Designing an antibody against a Vibrionaceae acyltransferase domain

The target is a phospholipid/glycerol acyltransferase domain-containing protein from Vibrionaceae. Its site combines an exposed, charged loop with neighbouring helices bearing hydrophobic side chains. The binder is an antibody Fv. All structures and outcomes here come from computer prediction, not from measurement.

Target sequence: MIMYKIAHYLSKLLVKLLYRIDANGIEGIPETGAAVIAPNHVSYIDALLILAISKRPAKFVMWYKIYENKYLNWFFKRAGIIPIASPRESMHYFKSAFEKIEGALSNGELVVFFPEGGITHDGELQEIKGGIEYVIKKTPVPVIPVGLSGVYGSYFSRSKKKPLLGKWLRKLKIKIGDPIAPDKLSKECVYRSLKSLTESKVQYNP

Starting design: VH: QVQLVQSGAEVKKPGASVKVSCKASGYTITDYFMHWVRQAPGQGLEWIGEFFSKYGLENYNEKFKSKATMTVDTSTNTAYMELSSLRSEDTAVYYCASSPYSSDYLLINYWGQGTLVTVSS VL: DIQMTQSPSSLSASVGDRVTITCSASSSDSINYWYQQKPGKAPKLLIYDASTLQSGVPSRFSGSGSGTDYTFTISSLQPEDIATYYCQQYDPTLTTFGQGTKVEIK

Folding the sequences together gives this model.
Amino acid sequence: MIMYKIAHYLSKLLVKLLYRIDANGIEGIPETGAAVIAPNHVSYIDALLILAISKRPAKFVMWYKIYENKYLNWFFKRAGIIPIASPRESMHYFKSAFEKIEGALSNGELVVFFPEGGITHDGELQEIKGGIEYVIKKTPVPVIPVGLSGVYGSYFSRSKKKPLLGKWLRKLKIKIGDPIAPDKLSKECVYRSLKSLTESKVQYNP
Amino acid sequence: QVQLVQSGAEVKKPGASVKVSCKASGYTITDYFMHWVRQAPGQGLEWIGEFFSKYGLENYNEKFKSKATMTVDTSTNTAYMELSSLRSEDTAVYYCASSPYSSDYLLINYWGQGTLVTVSS
Amino acid sequence: DIQMTQSPSSLSASVGDRVTITCSASSSDSINYWYQQKPGKAPKLLIYDASTLQSGVPSRFSGSGSGTDYTFTISSLQPEDIATYYCQQYDPTLTTFGQGTKVEIK
Repeated sequence: MIMYKIAHYLSKLLVKLLYRIDANGIEGIPETGAAVIAPNHVSYIDALLILAISKRPAKFVMWYKIYENKYLNWFFKRAGIIPIASPRESMHYFKSAFEKIEGALSNGELVVFFPEGGITHDGELQEIKGGIEYVIKKTPVPVIPVGLSGVYGSYFSRSKKKPLLGKWLRKLKIKIGDPIAPDKLSKECVYRSLKSLTESKVQYNP
Repeated sequence: QVQLVQSGAEVKKPGASVKVSCKASGYTITDYFMHWVRQAPGQGLEWIGEFFSKYGLENYNEKFKSKATMTVDTSTNTAYMELSSLRSEDTAVYYCASSPYSSDYLLINYWGQGTLVTVSS
Repeated sequence: DIQMTQSPSSLSASVGDRVTITCSASSSDSINYWYQQKPGKAPKLLIYDASTLQSGVPSRFSGSGSGTDYTFTISSLQPEDIATYYCQQYDPTLTTFGQGTKVEIK
């Protein structure tokens, strides 16, 4: 318990040292009860950003090849990371991931699930994969969309335009959206919510 | 004993739709991928797509993404593929195929008998 | 998309001849399978994982290769082996069949 809180605090400190974070609606993340946190995915550090703003432990769903990193696997196991693969990559990881997600949600825990399935290459929101609909059908819980913006183009993104030295303290915006009830959940609903939270303001220009 | 039995031959006009059925016995269709493959007369095999109905997962060959729709009826243990906006070039034998009870889920070792769909005016 | 080249497109051989069919893929992350299709029949799996013989398949059939290049061999062609042979290859996203090799007896 105490060591877990220390790791959480250090994560918050690390993110604040590296970034200027403007987080809106953090109180919308439930302090108790099961929910799925559904962020967009724009950088390699998105999990760290979500961890930094969370007030309670959450189980992160992570691509199995990242999970199997020989230097970090011991930490991922202790952090309760849920490795996932597509059925074509590994049926074992695929089935076990959904079993672990169902178990965590049934125990009243938070699960962080990136509905796009991968980091964007162009900074735009990608197509929402069907896994989130399956999760909510099996274990009805609210879905909390989280928009991450300002991260694309940073050193840790897939952007081809990397920032110049000395621009690492970038302003990052994190917007927590209204809960999506399980009976209203769809890929389209998640897409619209994330689009609204991450839209960089295409202003009306008559 | 695993068996895949498909619906009978169909003749359709251009612009119509057709729904091919594939009834499975000897296993539960929702627990494995169902693949759909076509073969035009005198031509090779073309993979259309796959559907893992338990998880709602579908992958389509890009060529067929707007043409084919895969569904399952769990109560009858039957897979369906609907082809829309048929053209003469959609004339082919259509197969369903699966790999039940294999640890290699990409292994396709059971095939239906094929369904000839003919599109002519 | 996986691009595949299967060669030759057709061949004729005598009974007892060694027959070799090749399949090349554009990606080395692919898994290779071989099918036999006789006229009017559905395809039949012969070889999976590039070299493993499916149960009930005669030992004259064999497969080899890795990465992008795969070979299917009939060590001694029999009259019942008249068929079209397909390689199949897939990666984490797609499945692709080769164009086929029609095998005939002279």

Residues are numbered sequentially along each chain, not by an antibody scheme. Those marked heavy or light belong to the binder. Each mutant is compared with the baseline, the best design so far.

1. Glycine goes in place of heavy Tyr55, which rests against target Phe94 and Tyr134, and isoleucine in place of heavy Tyr105, which touches target Met91. Is this mutant predicted to at least match the baseline? No, it falls short, and has no reliable pose. Losing two aromatic rings probably leaves the hydrophobic patch poorly covered.

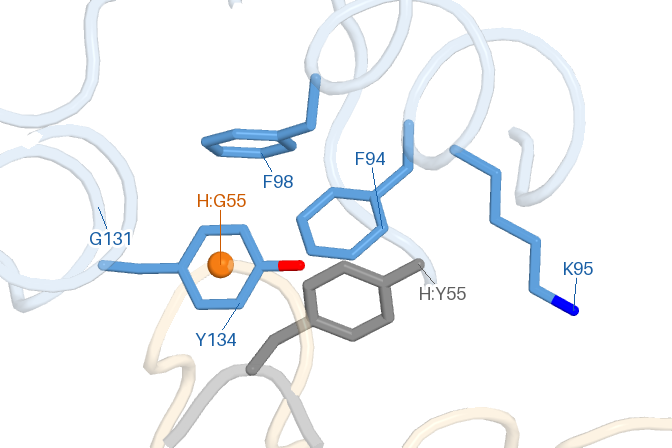
Glycine in place of heavy Tyr55 near target Phe94, Phe98 and Tyr134, with the old side chain gray, the new residue orange and the target blue. These views use one predicted model apiece and draw its polar contacts as dashes; only those that persist from model to model count as bonds in the text.

2. This mutant has aspartate in place of heavy Lys54, which grazes target Tyr134, and serine in place of heavy Asn59, which grazes target Arg88. Does predicted binding drop? Yes, it drops, and the placement becomes uncertain. Such faint original contacts do not explain the loss.

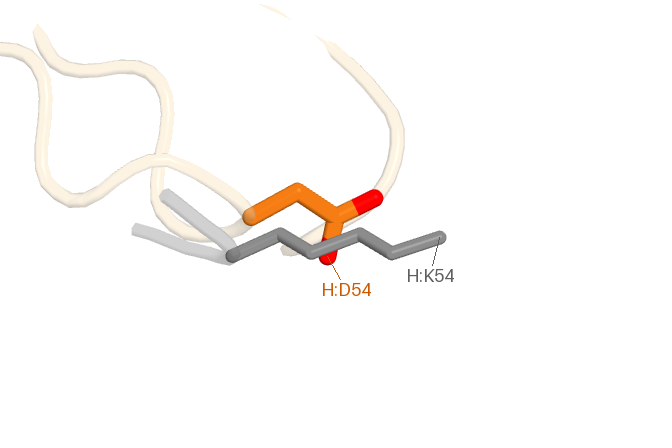
Aspartate in place of heavy Lys54, with no target residue near enough to show.

3. Leucine goes in place of heavy Phe33, which lies against target Pro87. Tryptophan goes in place of heavy Phe52 and Tyr105, both on target Met91, and heavy Leu106, on target Arg88. Does this strengthen modelled binding? No, it gets weaker, with no dependable docking. Three bulky indole rings may crowd the protruding loop.

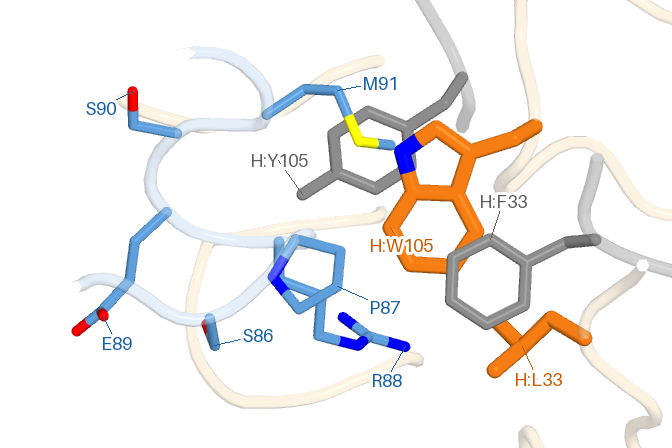
Tryptophan in place of heavy Tyr105 and leucine in place of heavy Phe33, beside target Pro87, Arg88 and Met91.

4. Phenylalanine goes in place of heavy Glu50, which forms a salt bridge with target Arg88. With it come tryptophan in place of heavy Phe52, isoleucine in place of heavy Leu106 and alanine in place of light Pro92, which touch target Met91, Arg88 and Glu89 respectively. Would you keep this mutant or drop it? Drop it; predicted binding suffers badly. No clear pose emerges, perhaps because so much of the surface cradling the loop is reshaped at once.

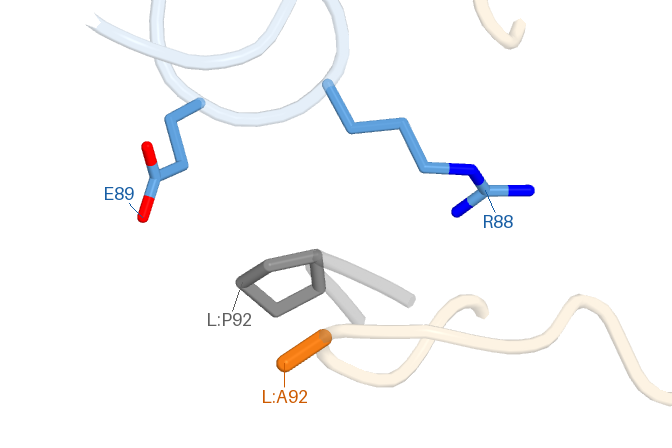
Alanine in place of light Pro92, beside target Arg88 and Glu89.

5. Here aspartate is in place of heavy Tyr105, on target Met91, and tryptophan in place of light Thr95, which hydrogen-bonds to target Arg88. Is the pair computed to be favourable or unfavourable? Strongly unfavourable, and the complex is unresolved. A carboxylate is a poor neighbour for methionine, and tryptophan may block the arginine's approach.

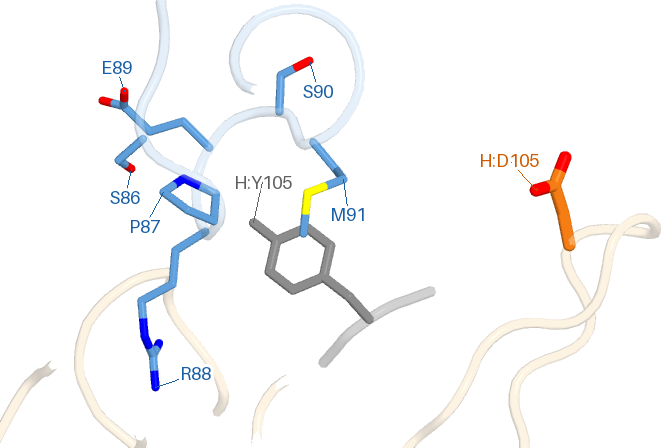
Aspartate in place of heavy Tyr105, near target Arg88, Glu89 and Met91.

6. Glutamate goes in place of both heavy Tyr105, on target Met91, and light Tyr90, on target Arg88. Asparagine goes in place of light Pro92, against target Glu89, and glutamine in place of light Leu94, which makes a backbone hydrogen bond to that arginine. Is this mutant expected to be at least as good as the baseline? No, it falls short, without a trustworthy pose. Trading several packing side chains for polar ones may cost more than any attraction to the arginine repays.

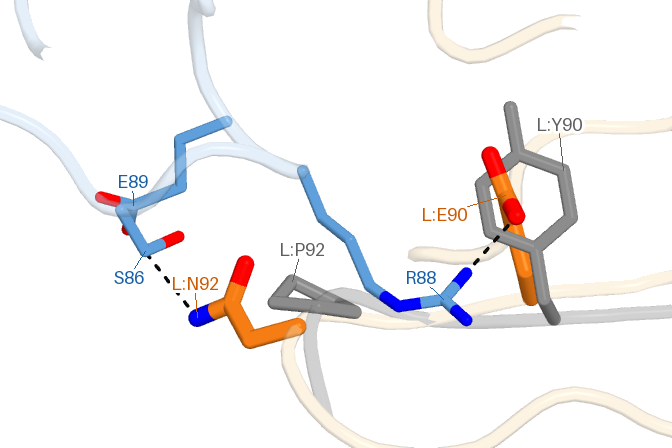
Asparagine in place of light Pro92 and glutamate in place of light Tyr90, near target Arg88 and Glu89.

7. Tryptophan goes in place of heavy Tyr105, on target Met91, and glutamate in place of light Thr93, which only brushes target Arg88. Does modelled binding decline? Yes, it declines, and the orientation is in doubt. The larger ring may fit poorly, or the new acid may repel nearby target Glu89.

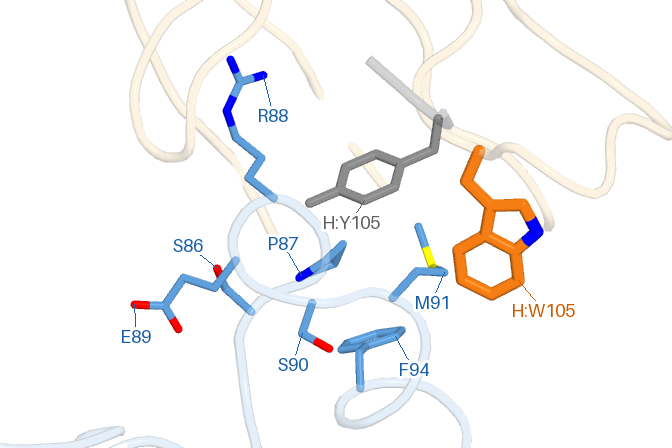
Tryptophan in place of heavy Tyr105, near target Pro87, Met91 and Phe94.

8. Glutamate goes in place of heavy Tyr55, on target Phe94 and Tyr134, and alanine in place of heavy Tyr105, on target Met91. Histidine in place of light Pro92 and asparagine in place of light Leu94 alter the contacts with target Glu89 and Arg88. Do these replacements strengthen predicted binding? No, it gets much weaker, and no credible pose remains. A charge facing the aromatic patch, together with lost packing elsewhere, is a plausible cause.

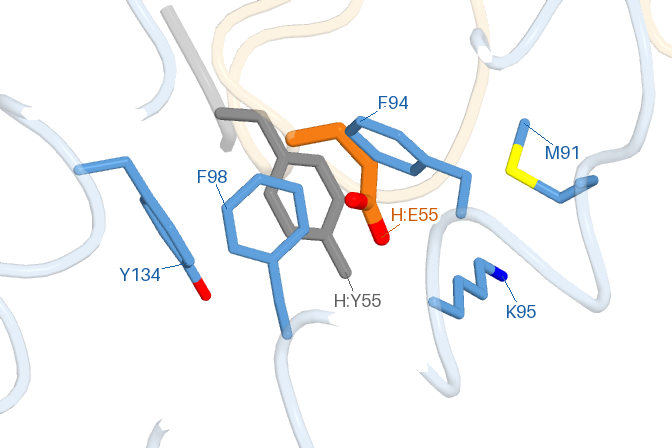
Glutamate in place of heavy Tyr55, facing target Phe94, Phe98 and Tyr134.

9. This mutant has tryptophan in place of light Thr93, at the fringe of target Arg88, and proline in place of light Thr95, which hydrogen-bonds to it. Is it one to keep or drop? Drop it; computed binding suffers severely, and the docking is unreliable. Proline has neither a hydroxyl nor a backbone NH, and may distort the light CDR3 loop that holds the arginine.

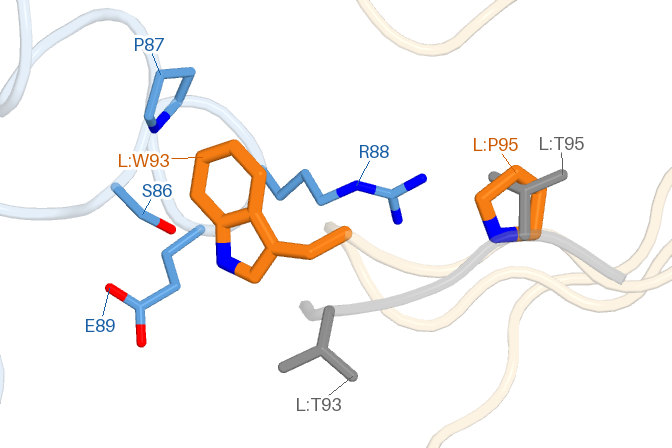
Tryptophan in place of light Thr93 and proline in place of light Thr95, near target Arg88 and Glu89.

10. Leucine goes in place of heavy Glu50, the salt-bridge partner of target Arg88, and valine in place of heavy Tyr55, on target Phe94 and Tyr134. Is the predicted effect favourable or unfavourable? Favourable, so this becomes the baseline. The binder shifts, and heavy Leu50 makes no lasting target contact. Heavy Val55 nestles against target Phe98, Ile128 and Tyr134, forming backbone hydrogen bonds with the backbone of target Gly130 and Gly131. Heavy Phe33 and Phe52 gain target Phe94, while heavy Phe52 and Tyr105 leave target Met91. A compact hydrophobic residue may let the backbones meet, though neither replacement is tested alone.

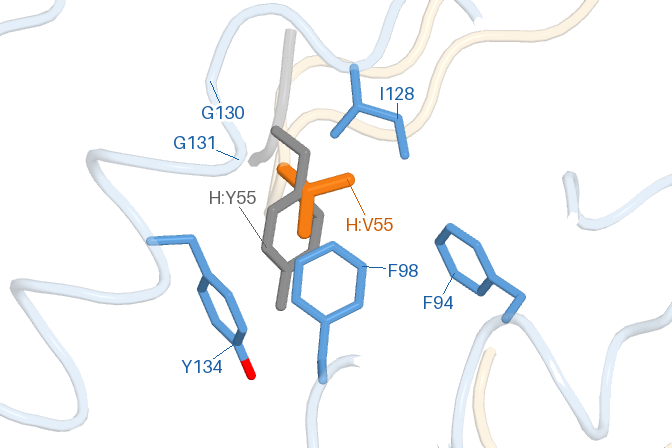
Valine in place of heavy Tyr55, among target Phe98, Ile128, Gly130, Gly131 and Tyr134.

11. Glutamine goes in place of heavy Tyr101, now against target Phe94 and Lys95, and glycine in place of heavy Ser103, which makes a backbone hydrogen bond to that lysine. Is the mutant predicted to hold its own against the baseline? No, it falls far short, with no settled placement. This pose may depend on the ring, or glycine may loosen heavy CDR3.

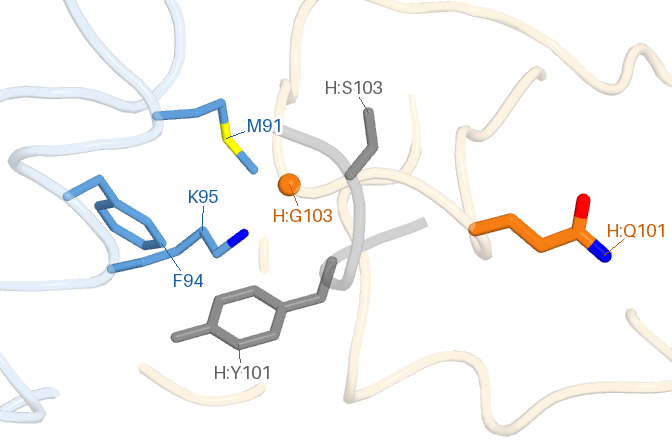
Glutamine in place of heavy Tyr101 and glycine in place of heavy Ser103, near target Phe94 and Lys95.

12. Glutamate returns in place of heavy Leu50, which has no stable target contact. Lysine goes in place of heavy Glu58, which forms a salt bridge with target Lys129 and a backbone hydrogen bond with target Glu127. Does expected binding drop? Yes, sharply, and no convincing pose is found. The charge reversal probably turns attraction into repulsion, although the restored glutamate may also contribute.

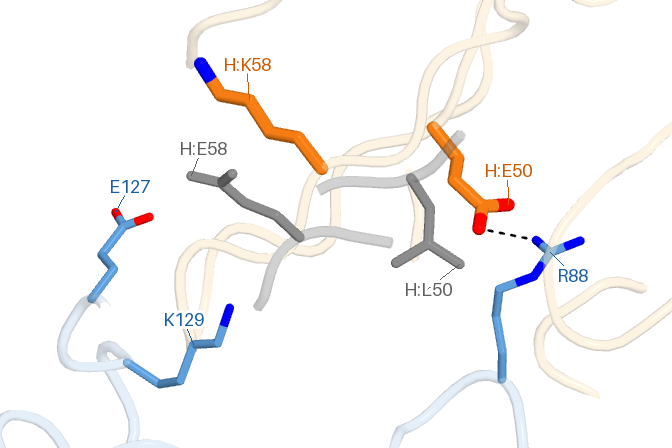
Lysine in place of heavy Glu58 and glutamate in place of heavy Leu50, with target Arg88, Glu127 and Lys129.

13. Leucine goes in place of heavy Gly56, whose backbone bonds to that of target Lys129, and tyrosine in place of heavy Leu57, on target Pro87. Does this strengthen predicted binding? Yes, and both are carried forward. Heavy Leu56 keeps the hydrogen bond and leans on target Lys129 and Gly130, while heavy Tyr57 spans target Pro87, Glu127 and Ile128. Light Asp91 and Leu94 regain backbone hydrogen bonds to target Arg88, although light Asp29 loses a salt bridge with target Lys65. The larger side chains likely fill spare room.

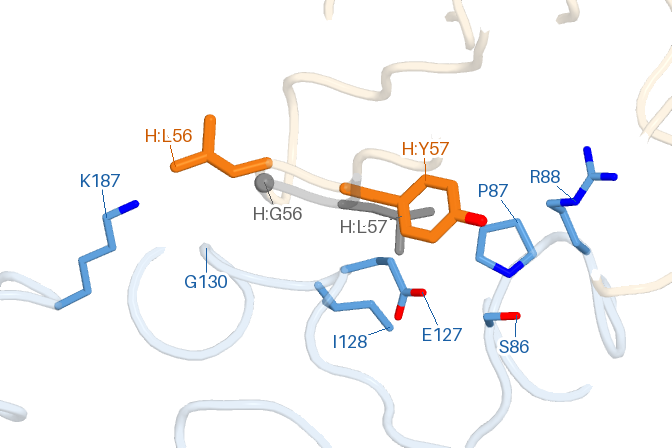
Leucine in place of heavy Gly56 and tyrosine in place of heavy Leu57, near target Pro87, Glu127, Ile128 and Gly130.

14. Tyrosine returns in place of heavy Val55, which touches target Phe94, Ile128 and Tyr134 and bonds to nearby target backbone. Glutamine goes in place of heavy Tyr101, on target Phe94 and Lys95. Aspartate in place of light Tyr90 and threonine in place of light Leu94 change two contacts with target Arg88. Would you keep this mutant or drop it? Keep it; modelled binding improves, making it the baseline. The pose moves, and heavy Tyr55 covers target Phe94, Lys95, Phe98 and Tyr134, though it and heavy Leu56 lose their backbone bonds. Heavy Phe52 and Tyr105 regain target Met91. Heavy Gln101 has no persistent contact, light Asp90 just grazes the arginine, and light Thr94 preserves the backbone bond to it. Broader hydrophobic packing may explain the gain, and why glutamine is tolerated here despite mutant 11.

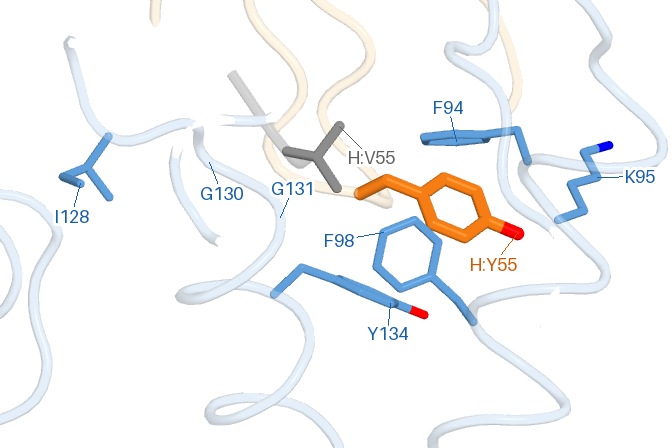
Tyrosine in place of heavy Val55, among target Phe94, Lys95, Phe98 and Tyr134.

Mutant 14 is the best overall, predicted to bind far better than the start, with moderate confidence in its interface. It retains heavy Leu50, Leu56, Tyr57 and Gln101, and light Asp90 and Thr94.

Final design: VH: QVQLVQSGAEVKKPGASVKVSCKASGYTITDYFMHWVRQAPGQGLEWIGLFFSKYLYENYNEKFKSKATMTVDTSTNTAYMELSSLRSEDTAVYYCASSPQSSDYLLINYWGQGTLVTVSS VL: DIQMTQSPSSLSASVGDRVTITCSASSSDSINYWYQQKPGKAPKLLIYDASTLQSGVPSRFSGSGSGTDYTFTISSLQPEDIATYYCQQDDPTTTTFGQGTKVEIK

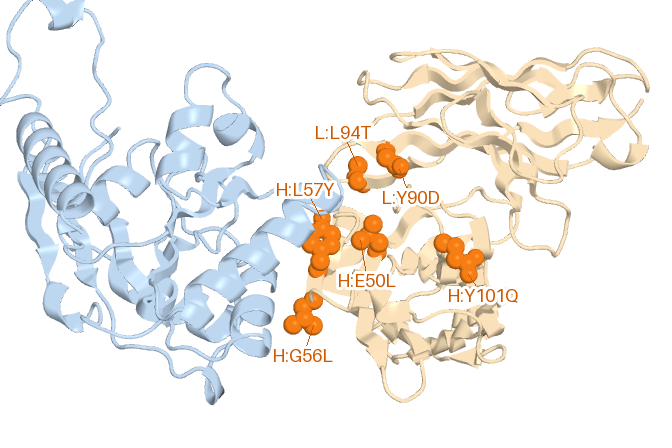
The final complex, with the target pale blue, the binder pale orange and side chains that differ from the start as orange spheres.

What does this target want from a binder? The predictions favor aromatic cover for target Pro87, Met91 and Phe94, shared among heavy Phe33, Phe52, Tyr57 and Tyr105. Heavy position 55 suits a hydrophobic side chain facing target Phe98 and Tyr134, either valine or tyrosine depending on the pose. Heavy Leu56 adds packing at target Glu133.

They also favor surrounding target Arg88 with hydrogen bonds, from the backbone at light Asp91, Pro92 and Thr94 and from light Thr95 and heavy Asn59, with heavy Leu106 alongside. The salt bridge from heavy position 50 appears dispensable. Charges pair at the rim instead: heavy Glu58 with target Lys187, and heavy Lys65 with target Glu127.

The predictions argue against glycine or acid at heavy 55, replacing heavy Tyr105, reversing the charge at heavy 58, and tryptophan or proline at light 95. Every mutant combines replacements, so these preferences remain inferences.